# Editing a nanobody against a YCII-related protein

The target was a bacterial YCII-related domain-containing protein, or possibly a single domain of one. Its binding site was mostly helical, with one stretch offering polar side chains followed by leucine and methionine, and another mixing lysine, leucines and glutamines.

Target sequence: MKTYVMAFLKRGPNRSQDSITAANLQRSHLDNITKLAQMGKLVVAGPFLDTGDLRGIYIFDVATIEQAKKLTETDLAIQQGTLVMELKLWYGSAALLKTNEIHKKIAKVEI

Starting nanobody (VHH), of 116 residues: QVQLVESGGGLVRTGGSLRLSCAASGSTSGFFNMKWYRQAPGLQREWIATIYLSGVTKYASSVEGRFTGSRENEETVYLYLNNLEPEDTAVYYCEVLDFDSLEYYWGQGTQVTVSS

Computed backbone of the complex, before any changes:
Amino acid sequence: MKTYVMAFLKRGPNRSQDSITAANLQRSHLDNITKLAQMGKLVVAGPFLDTGDLRGIYIFDVATIEQAKKLTETDLAIQQGTLVMELKLWYGSAALLKTNEIHKKIAKVEI
Amino acid sequence: QVQLVESGGGLVRTGGSLRLSCAASGSTSGFFNMKWYRQAPGLQREWIATIYLSGVTKYASSVEGRFTGSRENEETVYLYLNNLEPEDTAVYYCEVLDFDSLEYYWGQGTQVTVSS
Repeated sequence: MKTYVMAFLKRGPNRSQDSITAANLQRSHLDNITKLAQMGKLVVAGPFLDTGDLRGIYIFDVATIEQAKKLTETDLAIQQGTLVMELKLWYGSAALLKTNEIHKKIAKVEI
Repeated sequence: QVQLVESGGGLVRTGGSLRLSCAASGSTSGFFNMKWYRQAPGLQREWIATIYLSGVTKYASSVEGRFTGSRENEETVYLYLNNLEPEDTAVYYCEVLDFDSLEYYWGQGTQVTVSS
């Protein structure tokens, strides 16, 4: 068991929708997820499948809310205000540290 | 040790152009977003651009339309300064978050001087 920070990804106030702009924003958002996972800082990421304002969760391998906030600010979606994150300290299995390594070995398609 | 080196500054006339470069090194976890700031004498450091990993760039309103950011790779970015005015005179810095330490780093800067 160890401490993580869970991020609750919520719909943000900027809902300006342009398919070209939305596509660029989504690409940047997904690249950010991939890089944070490669750097070992993001151990779980996943969207909710419903249409609600709570869009997904992250679990960060960092010790403090302040450290997690630095990581959330790297995401263009946060900077544009299309997403916001609520951050909470979370106590969970230390096995999550192996998630990215195991995912690479069993995934059929890399993103 | 994380190091950033800015280069490409110089003296140009009003309406002139420069290309600034920023090269980062020394991280084991790597870098991705790189930010440009500038500081004129006696003023606070001003954010001017963020170059995201995808190459998408966000600009401060004071430079949008005149400055263009681009990314060569994870360690190297450029800032193209066009239609320079005397008010653009400043030391230009790049900044990165080091993911090993979770601290921000910037270099010594590169001087841009725009003459009338």

Numbering runs sequentially along each chain and follows no antibody scheme. Every structure and every effect on binding described here was computed, not measured. Each round edited the incumbent, the best design up to that point, and was compared with it.

## Round 1: glutamate for Ser29, tryptophan for Phe32

With glutamate in place of Ser29 and tryptophan in place of Phe32, both in CDR1, the predicted effect on binding was unfavorable. Glu29 touched the target's Met39, as serine had. Phe32 had rested against the target's Lys35, Leu36, Met39 and Thr74, whereas tryptophan reached Asn32 but lost Leu36 and Met39. The larger ring may have fitted this hydrophobic patch poorly, though the glutamate could share the blame. The starting design stayed.

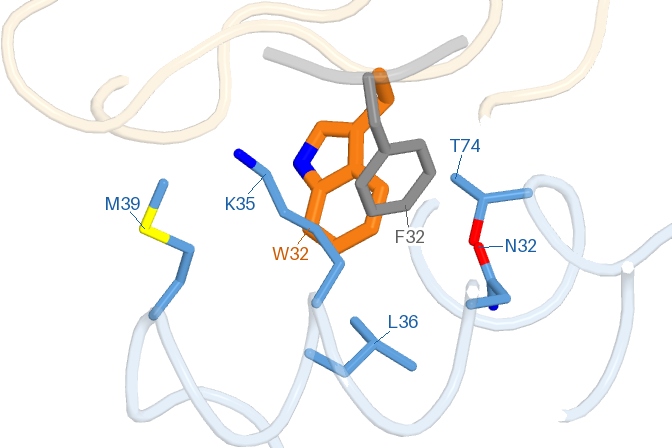
Tryptophan (orange) in place of Phe32 (gray), with the target's Asn32, Lys35, Leu36, Met39 and Thr74 (blue). In every panel, a dashed line is a polar contact in that particular model; some don't hold up in repeat predictions, and the text doesn't count them.

## Round 2: histidine for Leu53

Histidine in place of Leu53, in CDR2, was predicted to help binding. Leucine had touched only the target's Lys35. Histidine kept that contact and hydrogen-bonded to Asp31, while the backbone of the binder's Ser54 gained hydrogen bonds to the target's Arg27 and Asp31. A polar ring can engage a carboxylate as leucine cannot, which probably settled the loop against the helix. This variant became the incumbent.

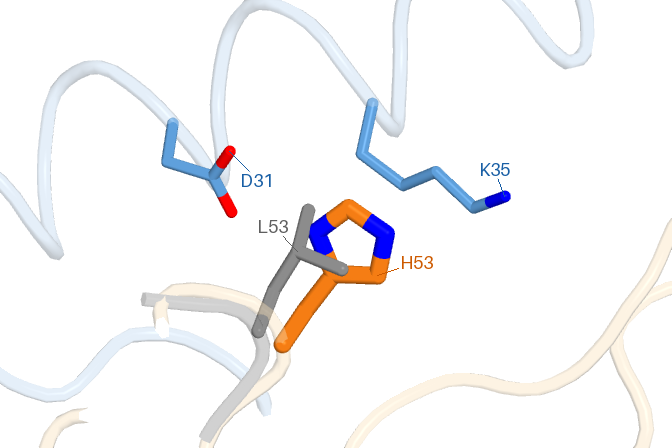
Histidine in place of Leu53, beside the target's Asp31 and Lys35.

## Round 3: leucine for Val56

After leucine went in place of Val56, in CDR2, predicted affinity was about the same. Valine had nestled among the target's Ile20, Asn24, Ser28 and Leu76, and leucine retained only Asn24 and Leu76. The binder's Ser54 lost its backbone bond to the target's Arg27, while Phe99 gained one to the target's Lys41. These changes may have cancelled out, and valine stayed.

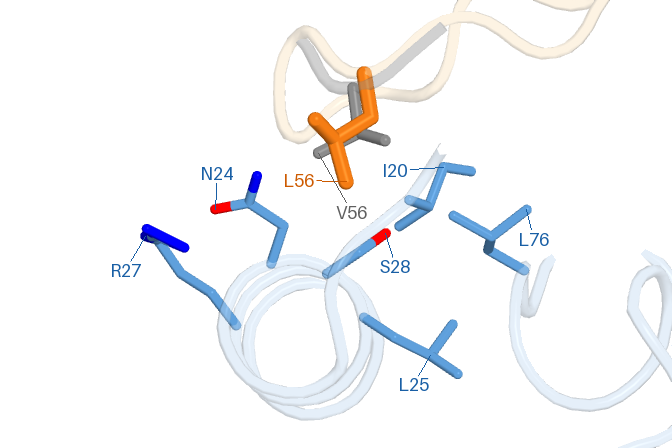
Leucine in place of Val56, near the target's Ile20, Asn24, Ser28 and Leu76.

## Round 4: tryptophan for Tyr52, arginine for Leu102

Tryptophan in place of Tyr52 (CDR2), together with arginine in place of Leu102 (CDR3), was predicted to be highly detrimental to binding. Tyr52 had lain against the target's Leu76 and Gln79, while Leu102 touched Gln67 and made a backbone hydrogen bond to Lys70. The variant could not be placed reliably on the target. Crowding by tryptophan or repulsion between arginine and Lys70 might explain this, and both edits were dropped.

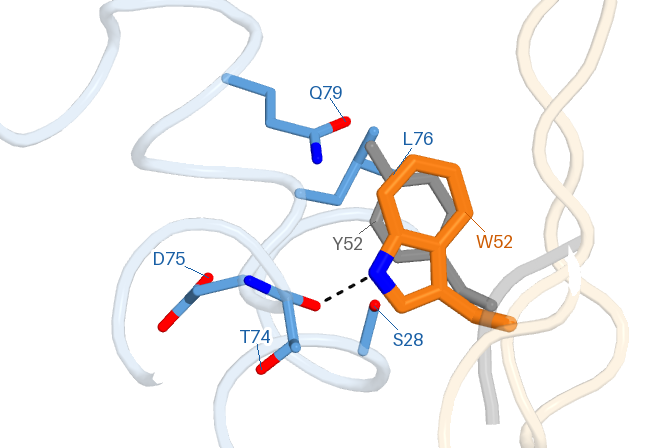
Tryptophan in place of Tyr52, near the target's Thr74, Leu76 and Gln79.

## Round 5: glutamine for His53

Given glutamine in place of His53, the variant was expected to fall short of the incumbent in binding. Glutamine still touched the target's Lys35, but neither it nor the backbone of the binder's Ser54 bonded to the target's Asp31. Polarity alone seemed insufficient, and histidine's rigid ring may have aimed its donor better. Histidine was retained.

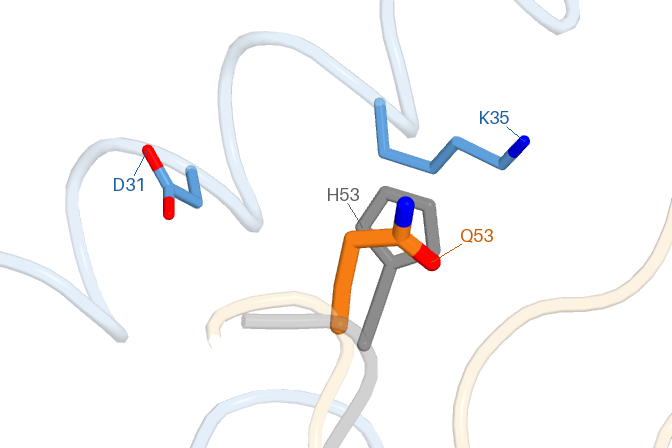
Glutamine in place of His53, beside the target's Asp31 and Lys35.

## Round 6: arginine for Ser29, tryptophan for Leu102

With arginine in place of Ser29 and tryptophan in place of Leu102, predicted affinity fell far below the incumbent's. Ser29 had only grazed the target's Met39, and Leu102 had sat against Gln67 and Lys70. No trustworthy binding arrangement emerged, and the pair was discarded. Both setbacks involving position 102 had enlarged it, hinting at limited room, but neither tested it alone.

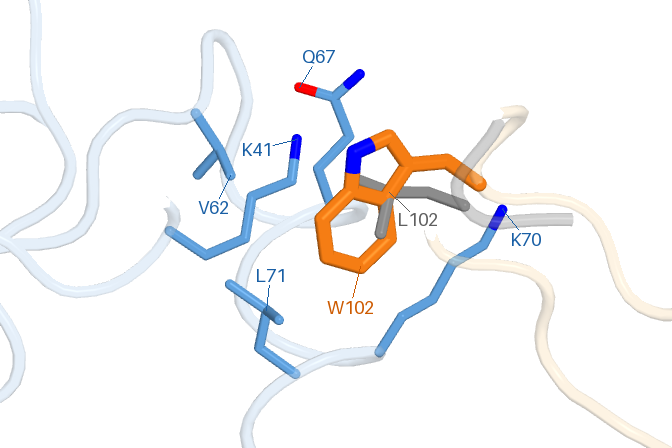
Tryptophan in place of Leu102, near the target's Gln67, Lys70 and Leu71.

## Round 7: histidine for Phe99

The computed effect on binding of histidine in place of Phe99, in CDR3, was strongly unfavorable. Phenylalanine had pressed against the target's Leu36 and Met39, and without it the complex could not be modelled with confidence. A smaller, polar ring probably could not fill the role of a hydrophobic anchor. Phe99 stayed.

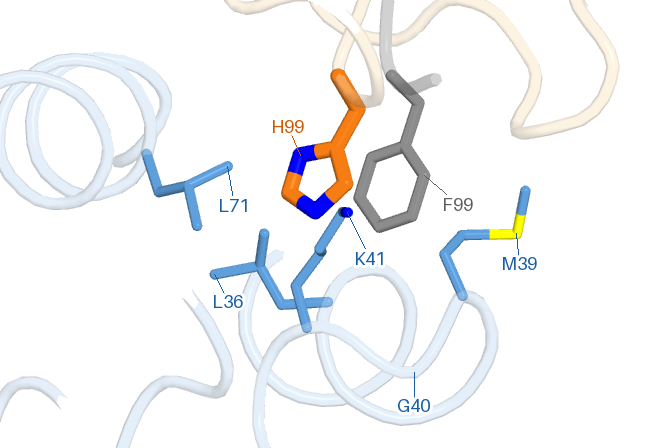
Histidine in place of Phe99, overlaid on the earlier design's pose near the target's Leu36, Met39, Lys41 and Leu71.

## Round 8: alanine for Ser54, lysine for Phe99

Alanine in place of Ser54, combined with lysine in place of Phe99, was predicted to hinder binding severely. The variant's position on the target was uncertain. Alanine lacked the hydroxyl with which serine had bonded to the target's Ser28, and lysine put a charge where a ring had met Leu36 and Met39. Round 7 made the loss of Phe99 a plausible cause, leaving alanine's own effect unknown. Neither edit was kept.

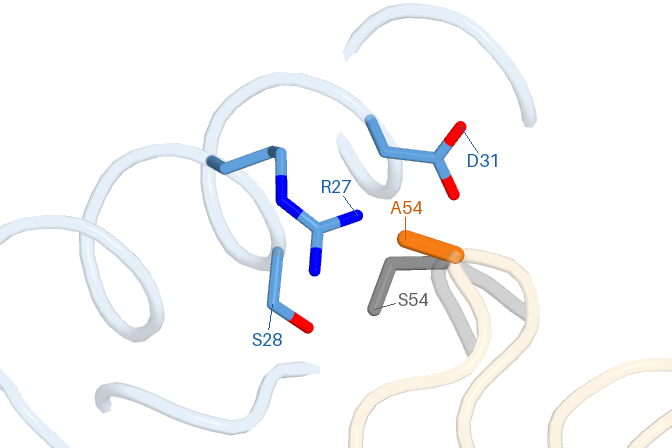
Alanine in place of Ser54, overlaid on the earlier design's pose beside the target's Arg27, Ser28 and Asp31.

## Round 9: asparagine for Ser54

After asparagine went in place of Ser54, modelled affinity was essentially unchanged. Its side chain hydrogen-bonded to the target's Ser28 and Asp31, but serine's backbone bonds to Arg27 and Asp31 disappeared, as did the bond from the binder's His53 to Asp31. Meanwhile the binder's Phe99 gained contacts with the target's Lys41 and Thr74. One polar network apparently substituted for another, and the incumbent kept serine.

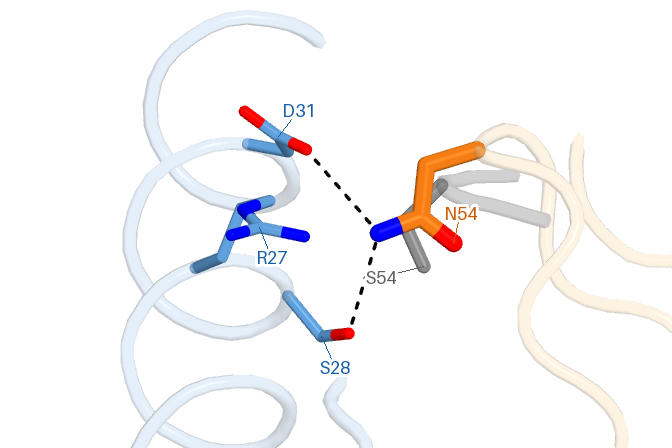
Asparagine in place of Ser54, beside the target's Arg27, Ser28 and Asp31.

## Round 10: threonine for Ser54, aspartate for Lys58

Threonine in place of Ser54 and aspartate in place of Lys58, both in CDR2, were together predicted to be detrimental to binding. Threonine touched the target's Asp31 but made none of serine's hydrogen bonds, and the binder's His53 lost its bond too. Lys58 had reached the target's Ile20 and the backbone of Gln79, whereas the shorter aspartate touched Leu76 and bonded to Gln80. Either edit could have loosened the loop, and both were set aside.

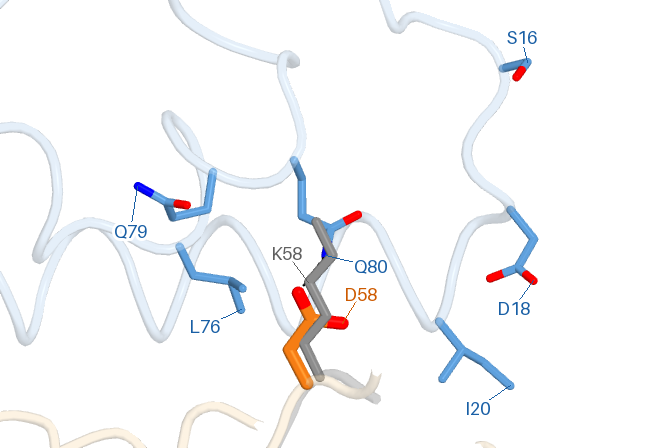
Aspartate in place of Lys58, near the target's Ile20, Leu76, Gln79 and Gln80.

## Round 11: leucine for His53, threonine for Ser101

Given leucine in place of His53 and threonine in place of Ser101 (CDR3), the variant was expected to bind less well than the incumbent. Position 101 made no lasting target contact with either side chain. Leucine again touched only the target's Lys35, and the binder's Ser54 lost its backbone bonds to Arg27 and Asp31. This mirrored round 2, making the loss of histidine the likelier cause. The incumbent stood.

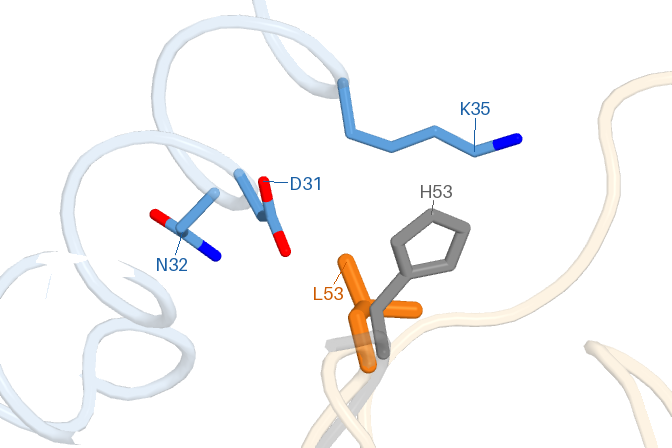
Leucine in place of His53, beside the target's Asp31, Asn32 and Lys35.

## Round 12: leucine for Ser29, phenylalanine for Tyr52

With leucine in place of Ser29 and phenylalanine in place of Tyr52, predicted affinity rose above the incumbent's. Leu29 brushed the target's Lys41 as well as Met39, and Phe52 kept tyrosine's contacts with Leu76 and Gln79. The binder's Phe99 also regained its backbone bond to Lys41. Shedding a hydroxyl that made no bond to the target may have helped, but the contacts changed too little to credit either edit. Both were carried forward.

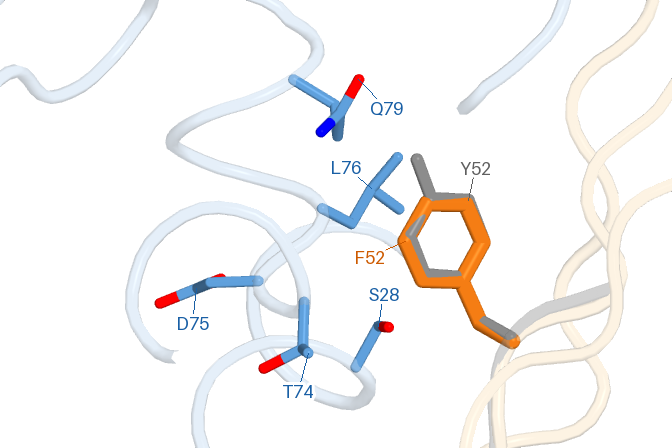
Phenylalanine in place of Tyr52, near the target's Thr74, Leu76 and Gln79.

## Round 13: arginine for Phe52

Arginine in place of Phe52 had a strongly unfavorable predicted effect on binding. The ring had covered the target's Leu76 and Gln79, and with arginine no dependable complex was obtained. Burying a charge against leucine is costly, which suggested that this spot preferred an uncharged ring. Phe52 stayed.

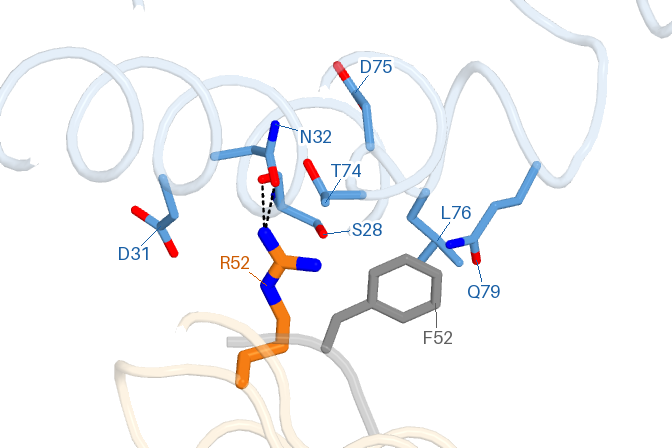
Arginine in place of Phe52, near the target's Asp75, Leu76 and Gln79.

## Round 14: phenylalanine for Leu29, glutamate for Lys58

Phenylalanine in place of Leu29, paired with glutamate in place of Lys58, was predicted to hinder binding greatly. Phe29 skimmed only the target's Met39. Glu58 kept lysine's bond to Gln80 and touched Leu76, but lost Ile20 and the backbone of Gln79, whose carbonyl needs a donor. The binder's framework Glu64 also lost its bond to the target's Ser19. As in round 10, an acid at position 58 accompanied a setback without being tested alone. Both edits were dropped.

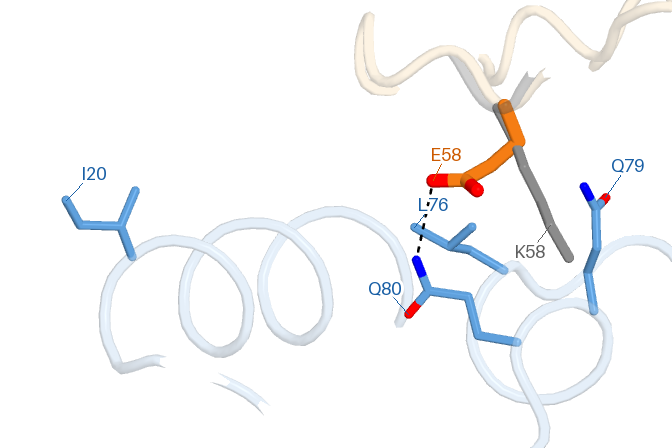
Glutamate in place of Lys58, near the target's Ile20, Leu76, Gln79 and Gln80.

## Round 15: methionine for Phe32

After methionine went in place of Phe32, predicted affinity was higher. In the incumbent, the ring had touched the target's Asn32, Lys35 and Thr74. Methionine gave up Thr74 but reached Leu36 and Met39, the patch that tryptophan had missed in round 1. Its flexible, nonpolar chain probably followed this surface better than a rigid ring. The variant became the incumbent.

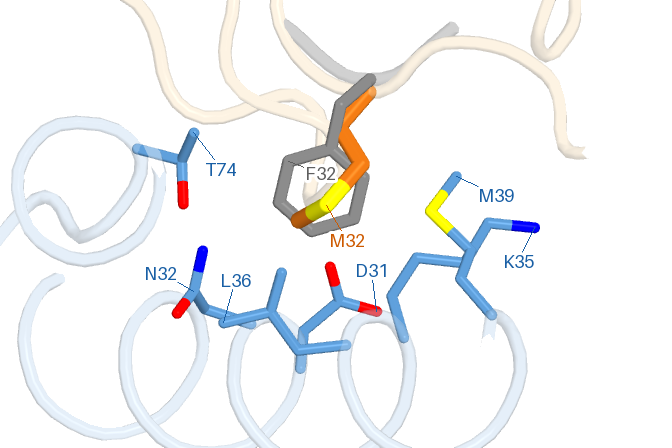
Methionine in place of Phe32, among the target's Asn32, Lys35, Leu36, Met39 and Thr74.

## Round 16: aspartate for Asn33, phenylalanine for Val56

Aspartate in place of Asn33 (CDR1), with phenylalanine in place of Val56, was predicted to be very detrimental to binding. Asn33 had hydrogen-bonded to the backbone of the target's Thr74, and Val56 had fitted among Ile20, Asn24, Ser28 and Leu76. The variant found no convincing placement. Aspartate lacks asparagine's amide donor, and phenylalanine may have overfilled valine's space, so either could be responsible. Neither was kept.

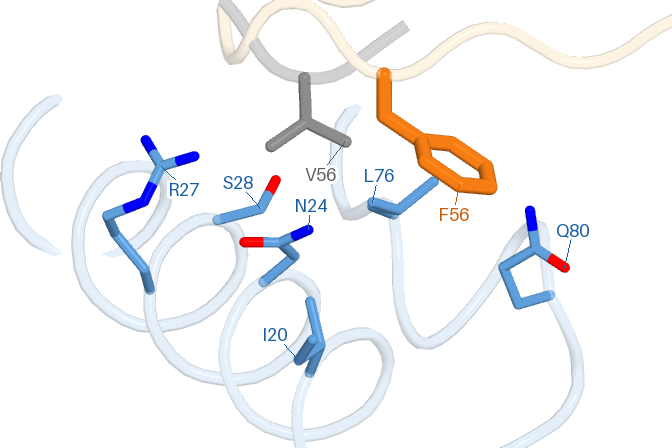
Phenylalanine in place of Val56, near the target's Ile20, Asn24, Ser28 and Leu76.

## The final design

The best design came from round 15 and differed from the start by Leu29, Met32, Phe52 and His53. It was predicted to bind far better than the starting nanobody, with a confidently modelled interface.

Final sequence: QVQLVESGGGLVRTGGSLRLSCAASGSTLGFMNMKWYRQAPGLQREWIATIFHSGVTKYASSVEGRFTGSRENEETVYLYLNNLEPEDTAVYYCEVLDFDSLEYYWGQGTQVTVSS

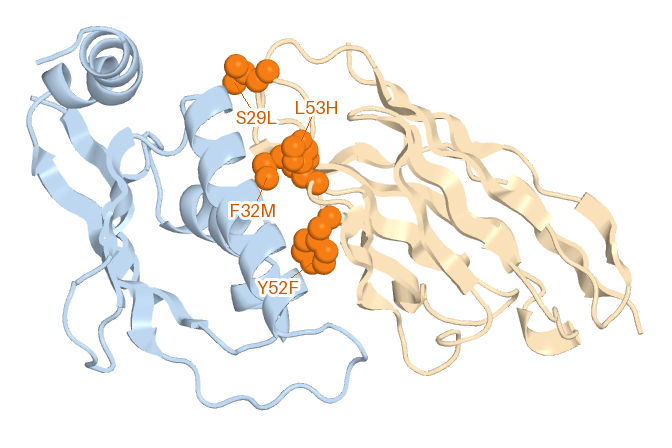
The final complex, with the target pale blue, the binder pale orange and the side chains that differ from the start as orange spheres.

## What this target wants from a binder

The predictions favored nonpolar side chains against the target's Leu36 and Met39, with phenylalanine at binder position 99 and flexible methionine at 32. Against the target's Leu76 and Gln79 they favored a six-membered ring at 52, although phenylalanine's gain was inseparable from that of the peripheral Leu29.

Around the target's Arg27, Ser28 and Asp31, they favored hydrogen bonding, with histidine at binder position 53 and serine or asparagine at 54. Valine or leucine suited 56. The binder's Asn33 and Lys58 bonded to the target's backbone, while its Leu102 lay against the target's Gln67 and Lys70. Salt bridges from the binder's Glu74 to the target's Lys35, and from Glu103 to Lys70, were present but untested.

The clearest things to avoid, by prediction, were histidine at 99, arginine at 52, and leucine or glutamine at 53. Lysine at 99, acids at 33 or 58, threonine at 54, and bulkier residues at 32, 52, 56 or 102 also deserve caution, though they were tested only alongside other edits.